# Mutating a nanobody against a Eubacteriales metallopeptidase

Our target was a metallopeptidase family protein from Eubacteriales, or possibly one domain of it.

The target sequence: MMPDIDTFTAWTDEACERLPEIFFRDLNLGVVVSEDLKISPDAIDDDLFILGQYERSAMGKAIYIYYGSFMKMYSDYTDNEIKDMIYHVLKHEFTHHMEGLANFRDLEVEDEIQLARYKEMKKNDHK

The starting nanobody, numbered sequentially rather than by an antibody scheme: QVQLQESGGGLVQPGGSLRLSCAASGTFFRMDAVGWYRQAPGKERELVASIIPNGKTSYAESVEGRFTISRDNVKNTLYLQMNSLKPEDTAMYYCRDFFWDSWGQGTQVTVSS

Backbone model:
Amino acid sequence: MMPDIDTFTAWTDEACERLPEIFFRDLNLGVVVSEDLKISPDAIDDDLFILGQYERSAMGKAIYIYYGSFMKMYSDYTDNEIKDMIYHVLKHEFTHHMEGLANFRDLEVEDEIQLARYKEMKKNDHK
Amino acid sequence: QVQLQESGGGLVQPGGSLRLSCAASGTFFRMDAVGWYRQAPGKERELVASIIPNGKTSYAESVEGRFTISRDNVKNTLYLQMNSLKPEDTAMYYCRDFFWDSWGQGTQVTVSS
């Protein structure tokens, strides 16, 4: 059963609540759920979909989560599987943001980011 | 975090067949779009076949009708059945997980008389 976008957005918000506070530093445009179906440039038949994207622009920094892409890719999957994938996509896109923060921050911020990344990698479903 | 290891390459005559395997280890294999690339000497890697979580497949025009991609989510293994092989199919073949942007080490396929 496929969620509507409002439900999917609530699931995305829940996934964000599971992430360390440091991840959101300087993410001024936040995590944005888009209705769009985003096709990978690598696609042969327009059938490889981008699930999320970290973007830096003159307007700021955002993470986009593409509802249309999720619905096309996981049409036969359970709610829990889709929720799990939202969380993993978010962690993936935040890795790009964290790399940017480490490059422009002092050593104290860099150490904090590395510790948070280590803890997330070592967790095996204790959340 | 997925590790990929290809096997099944080798030397074969034109018109022959090979079946490549890609063993995956890690979480979420069945949630990932996966595919096979190939790279001939002096050329860029090219995507030859892909399969997404809902089972839809796609093929490069040069291999369509001759190659079949499939996967076994119980064994976490991706396959490429290659039939009617041509010298132009000679390449290093790689499997890729598109979510993790992970690649295997590659397996050589050589088609020569």

Every structure here is a computed model, and every binding outcome is a prediction drawn from those models rather than a measurement.

## 1. M31L

We began in CDR1 with M31L, which gave a poorer predicted binder than the starting design, our baseline. Methionine had packed against the target's Y74, Y77, E81 and M85, with a backbone hydrogen bond to Y74. Leucine kept all of this except the E81 contact, perhaps because its branched side chain has less reach.

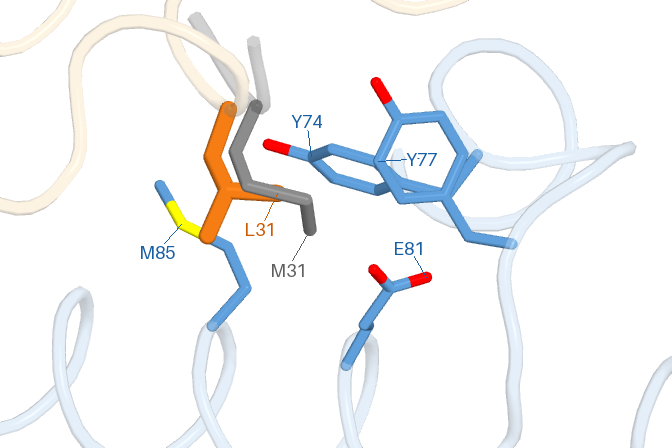
M31L beside target Y74, Y77, E81 and M85, with the old side chain in gray, the new one in orange and target residues in blue. These views use one predicted model apiece and draw its polar contacts as dashes; some don't hold up in repeat predictions, and the text doesn't count them.

## 2. F98I

F98I, in CDR3, was also a poorer predicted binder. Both side chains rested on the target's L48, so the contacts alone don't explain the difference. A broad aromatic ring may simply cover that leucine better.

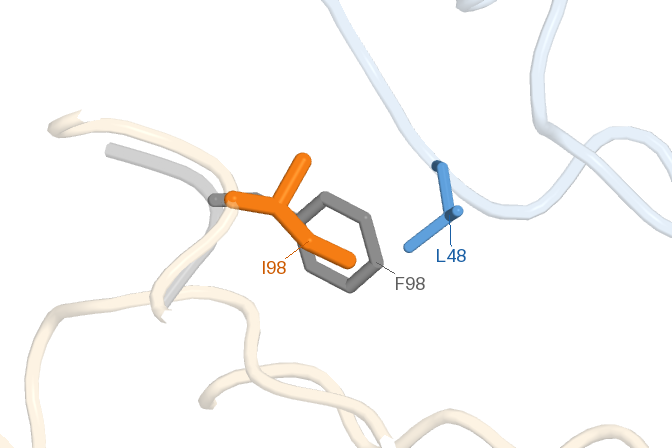
F98I with target L48.

## 3. F99I

Next door, F99I made a better predicted binder and became the baseline. Phenylalanine had lain against the target's helical M85, H88, V89 and H92, whereas isoleucine met L51 in a target loop. Elsewhere, the binder's W100 picked up M85, S50 reached L48 and K56 formed a salt bridge with D45, while N54 lost its hydrogen bond to the target's K72 backbone. The compact side chain may have let the whole interface settle differently.

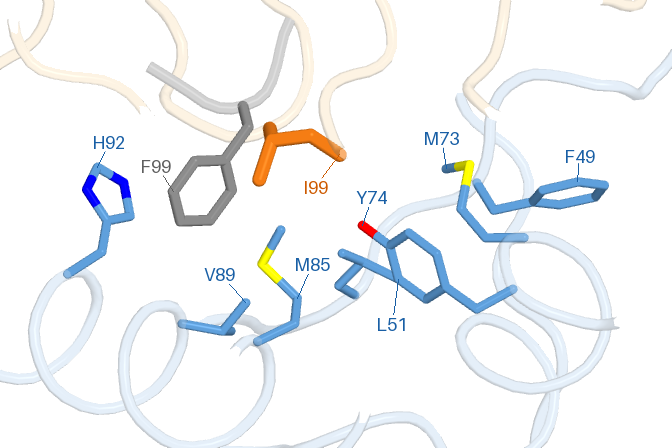
F99I among target F49, L51, M73, Y74, M85, V89 and H92.

## 4. F29L

Back in CDR1, F29L left us with a poorer predicted binder. Neither residue touched the target steadily, but the neighbors changed. The binder's R30 lost its backbone hydrogen bond to Y77 and its salt bridge with E81, and M31 lost its backbone bond to Y74. New contacts from binder D32 to Y74 and from I99 to M85 apparently did not compensate. F29 probably helps hold the loop in shape.

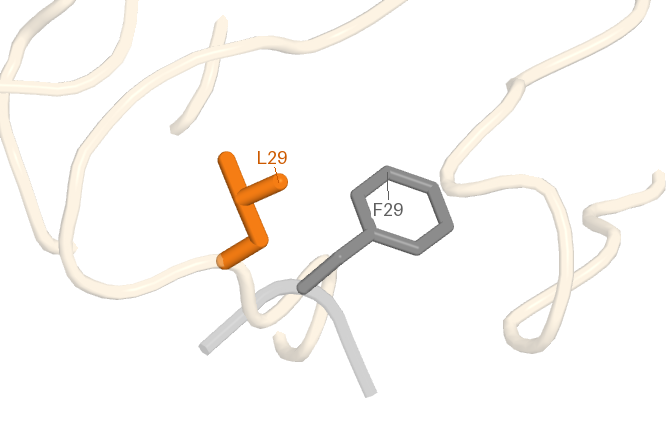
F29L with the old binder laid onto the new pose and no target residue near enough to draw.

## 5. R30Y

R30Y was about as good a predicted binder as the baseline, so we kept arginine. Its salt bridge with the target's E81 and backbone hydrogen bond to Y77 gave way to tyrosine packing on both residues and hydrogen bonding to E81. This looks like an even trade, suggesting that a positive charge is optional here.

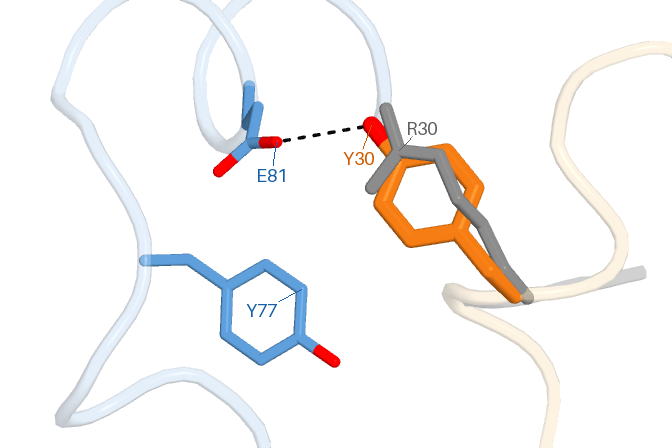
R30Y next to target Y77 and E81.

## 6. S50I

In CDR2, S50I produced a poorer predicted binder. Serine had sat against the target's L48, but isoleucine contacted I44 instead, and the binder's framework Y37 lost its hydrogen bond to D42. The added bulk may have nudged this target loop out of place, even with hydrophobic partners nearby.

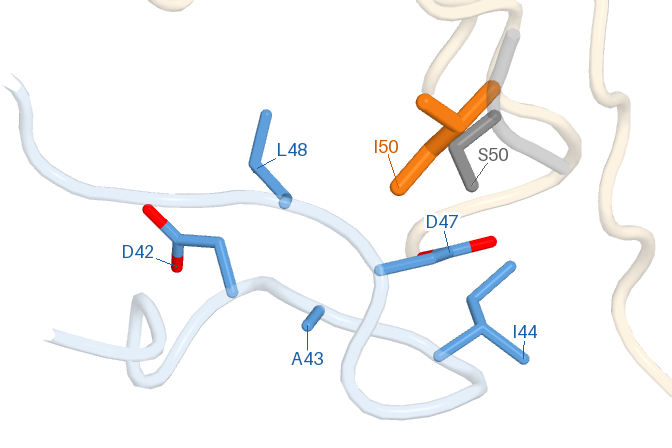
S50I alongside target D42, A43, I44, D47 and L48.

## 7. F98D

With F98D, we got a far poorer predicted binder. Aspartate still touched the target's L48, while the binder's S50 no longer did. A carboxylate is an awkward partner for leucine, especially on a loop already rich in aspartates. Together with step 2, this suggests that the position prefers a large hydrophobic surface and tolerates negative charge badly.

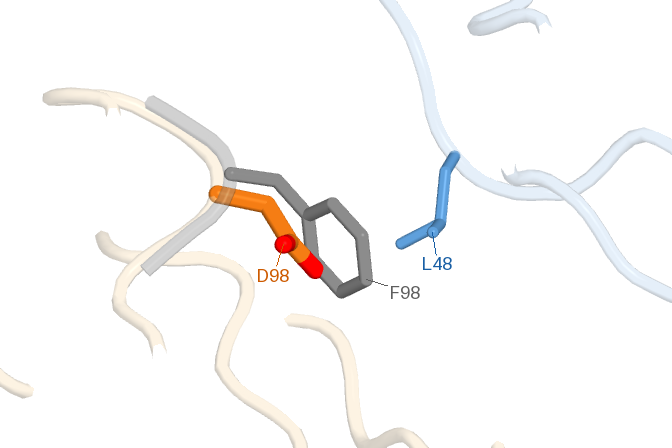
F98D with target L48.

## 8. T57N

The CDR2 mutation T57N yielded a poorer predicted binder. Threonine had only grazed the target's D45, and asparagine had no steady partner. The binder's N54 gained packing on M73 and a hydrogen bond to S75, but S50 left L48 and K56 lost its salt bridge with D47. Threonine favors extended backbones, so it may have been steadying the strand that presents K56.

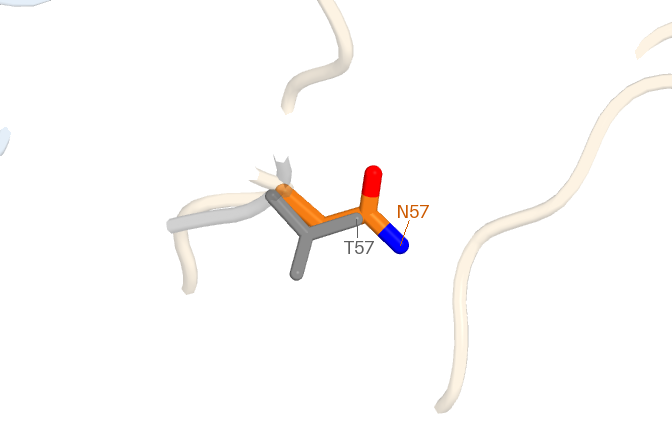
T57N, with no target residue close enough to be shown.

## 9. F28G

F28G, in CDR1, was a far poorer predicted binder. The phenylalanine ring had covered D84, M85 and H88 on a target helix. With glycine, the complex could not be modeled with confidence, so we can't say which contacts survived. Losing the ring and loosening the backbone could both have contributed.

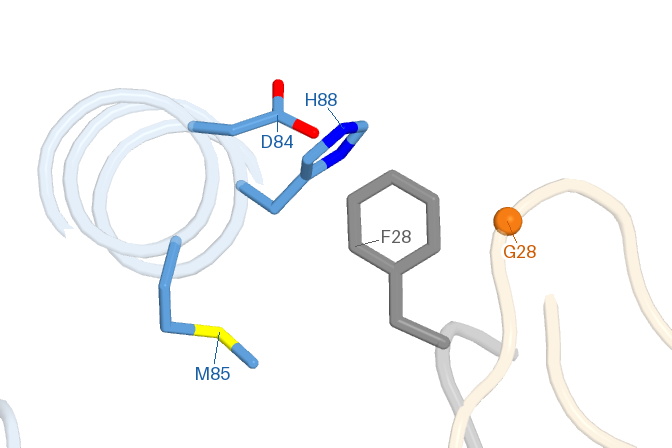
F28G laid onto the earlier design's pose, with target D84, M85 and H88.

## 10. Y59W

Y59W, at the end of CDR2, was neither a better nor a poorer predicted binder, and the baseline stood. Both rings merely brushed the target's I44, so the larger one seemed to have little to work with. The binder's I99 gained a contact with M85, without evident benefit.

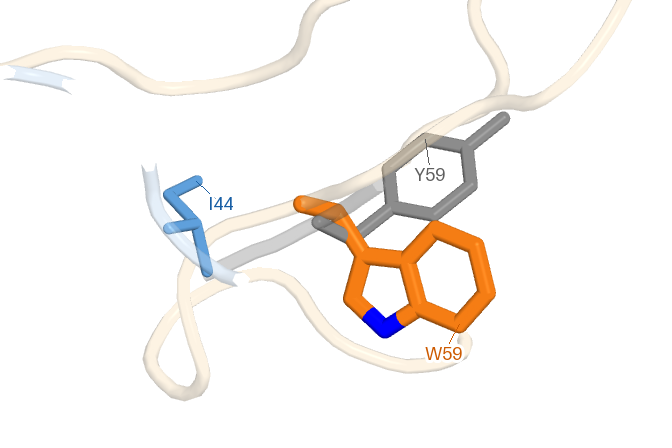
Y59W near target I44.

## 11. R96P

A far poorer predicted binder came from R96P, at the base of CDR3. Arginine had formed a salt bridge with the target's D42, and the proline variant had no reliable docked arrangement. Proline removes the charge but also restricts the backbone and takes away its hydrogen bond donor, so we can't blame the salt bridge alone.

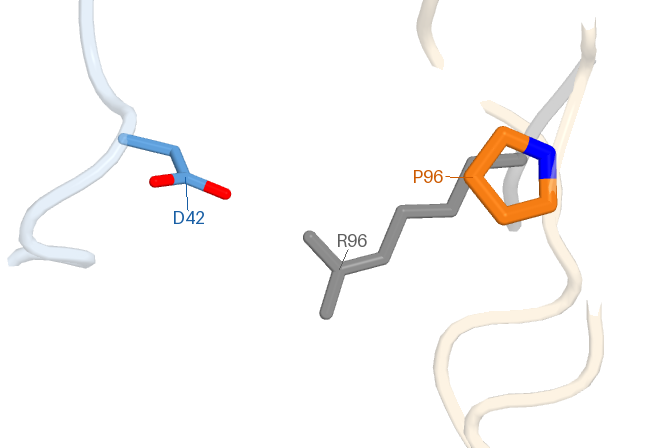
R96P placed on the earlier design's pose, with target D42.

## 12. A33G

A33G removed just a methyl group from CDR1, and the result was a far poorer predicted binder. Alanine had lightly touched the target's L48 and M73, while glycine made no steady contact. The binder also lost S50's packing on L48, K56's salt bridge with D45 and W100's packing on M85, though I99 gained a backbone hydrogen bond to H92. Such scattered changes suggest that alanine supported the shape of the binding surface.

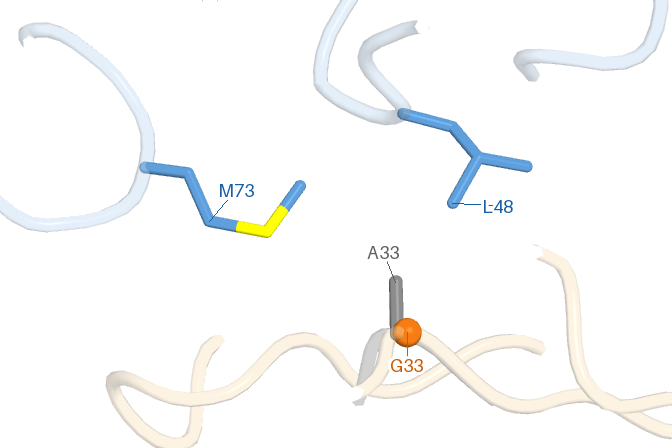
A33G with target L48 and M73.

## 13. S58K

S58K, in CDR2, came out as a poorer predicted binder. Serine had packed on the target's I44 and D45 and hydrogen bonded to D45 and D47. Lysine packed on all of them and formed a salt bridge with D45, but serine's hydrogen bonds were gone. So were the binder's K56 salt bridges with D45 and D47 and its Y37 bond to D42. The new lysine may have competed with its neighbor and disrupted a network that suited a short hydroxyl side chain.

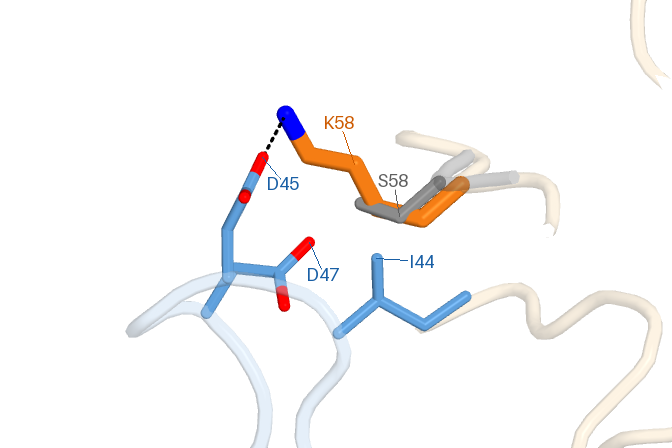
S58K against target I44, D45 and D47.

## 14. Y59I

Y59I gave a predicted binder on a par with the baseline and was not carried forward. Isoleucine, like tyrosine and tryptophan, only skimmed the target's I44. The similar results fit a position at the rim, where side chain shape matters little.

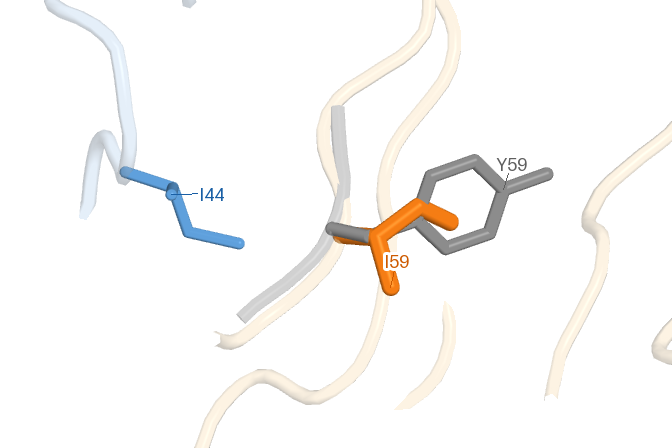
Y59I near target I44.

## 15. D32S

D32S, in CDR1, gave a better predicted binder and joined F99I in the baseline. Aspartate had made only glancing contact with the target's M85, serine made no steady contact, and the binder's K56 lost its salt bridge with D45. These contacts don't account for the gain. One possibility is that it helped to remove a poorly partnered negative charge facing an acidic target.

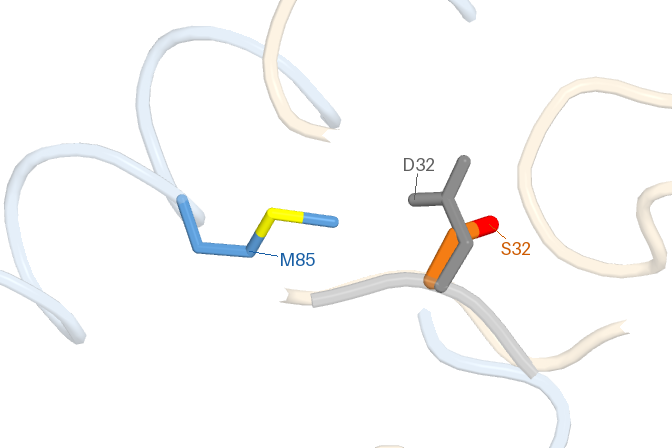
D32S with target M85.

## 16. I99L

Against this new baseline, I99L was a poorer predicted binder. Isoleucine had packed on the target's L51, whereas leucine went to M85. The binder's W100 lost M85 and V89, and R30 gained packing on E81. Since the two side chains are isomers, shape rather than size likely mattered. Like the original phenylalanine, leucine settled on the helix instead of L51.

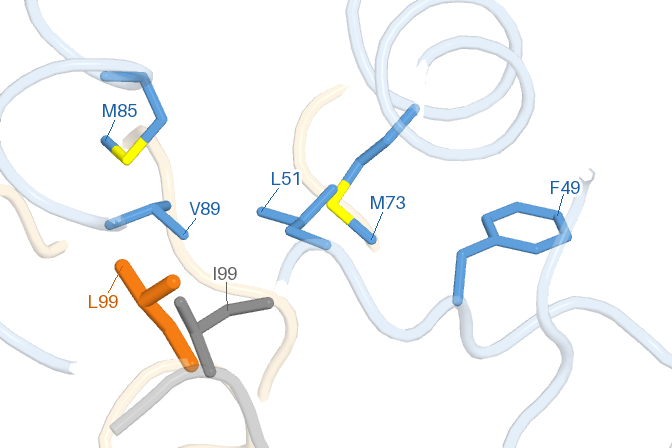
I99L among target F49, L51, M73, M85 and V89.

## 17. P53S

The CDR2 mutation P53S made a comparable predicted binder, and proline stayed. Proline had packed on the target's M73, Y74 and Y77. Serine gave that up for a hydrogen bond to the M73 backbone, while keeping the backbone bond to Y77. The new polar contact plausibly offset the lost packing.

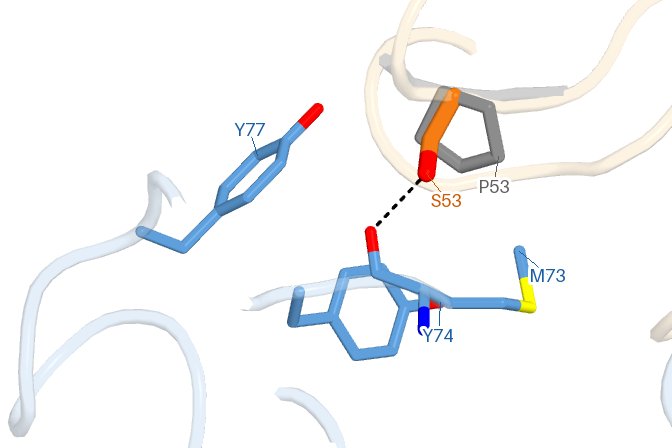
P53S beside target M73, Y74 and Y77.

## 18. W100E

W100E, in CDR3, was no clearly better or poorer a predicted binder, so tryptophan remained. Its ring had spanned the target's M85, H88, V89 and H92, while glutamate packed only on H88 and hydrogen bonded to it. That bond may have compensated, or the ring may have contributed less than its footprint implied. This cautions us against explaining steps 3 and 16 by W100's packing alone.

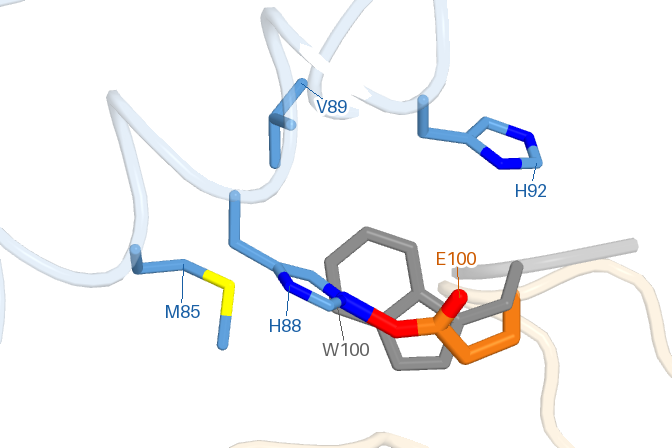
W100E with target M85, H88, V89 and H92.

## What this target wants from a binder

The best design carried D32S and F99I. It was a better predicted binder than the starting nanobody, with an interface modeled at moderate confidence.

Its sequence: QVQLQESGGGLVQPGGSLRLSCAASGTFFRMSAVGWYRQAPGKERELVASIIPNGKTSYAESVEGRFTISRDNVKNTLYLQMNSLKPEDTAMYYCRDFIWDSWGQGTQVTVSS

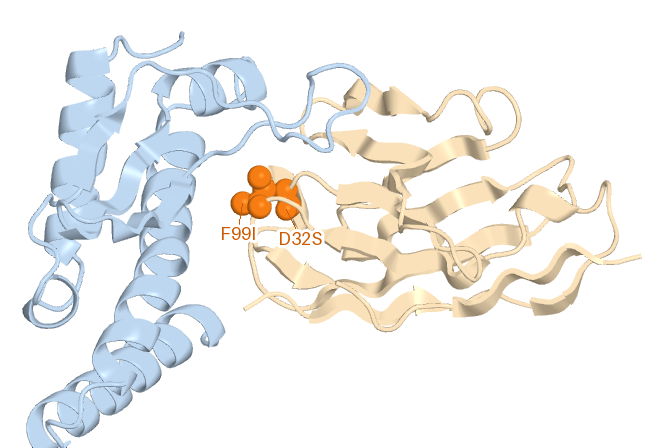
The whole final complex, with the target in pale blue, the binder in pale orange and the side chains that differ from the start as orange spheres.

So what did the predictions favor? Facing the target's helices and neighboring tyrosines, they favored an aromatic ring at binder position 28, over D84, M85 and H88, and a flexible methionine at 31, reaching Y74, Y77, E81 and M85. Facing the target's acidic loop region, they favored phenylalanine at 98 on L48 and isoleucine at 99 on L51. Around these sat a polar network, with binder R96 and Y37 meeting D42, K56 meeting D47, and S58 bonding to D45 and D47. Serine suited both 50 and 58 better than the larger residues tried.

Away from close contact, the predictions favored keeping binder F29, A33 and T57, probably for structural support, and choosing serine over aspartate at 32. Positions 30, 53, 59 and 100 tolerated the alternatives tried.

The largest predicted losses marked what to avoid: glycine at 28 or 33, proline at 96, and aspartate at 98 against the target's L48. A new salt bridge or hydrophobic contact was no guarantee of improvement, so each mutation was best judged by what happened to its neighbors as well.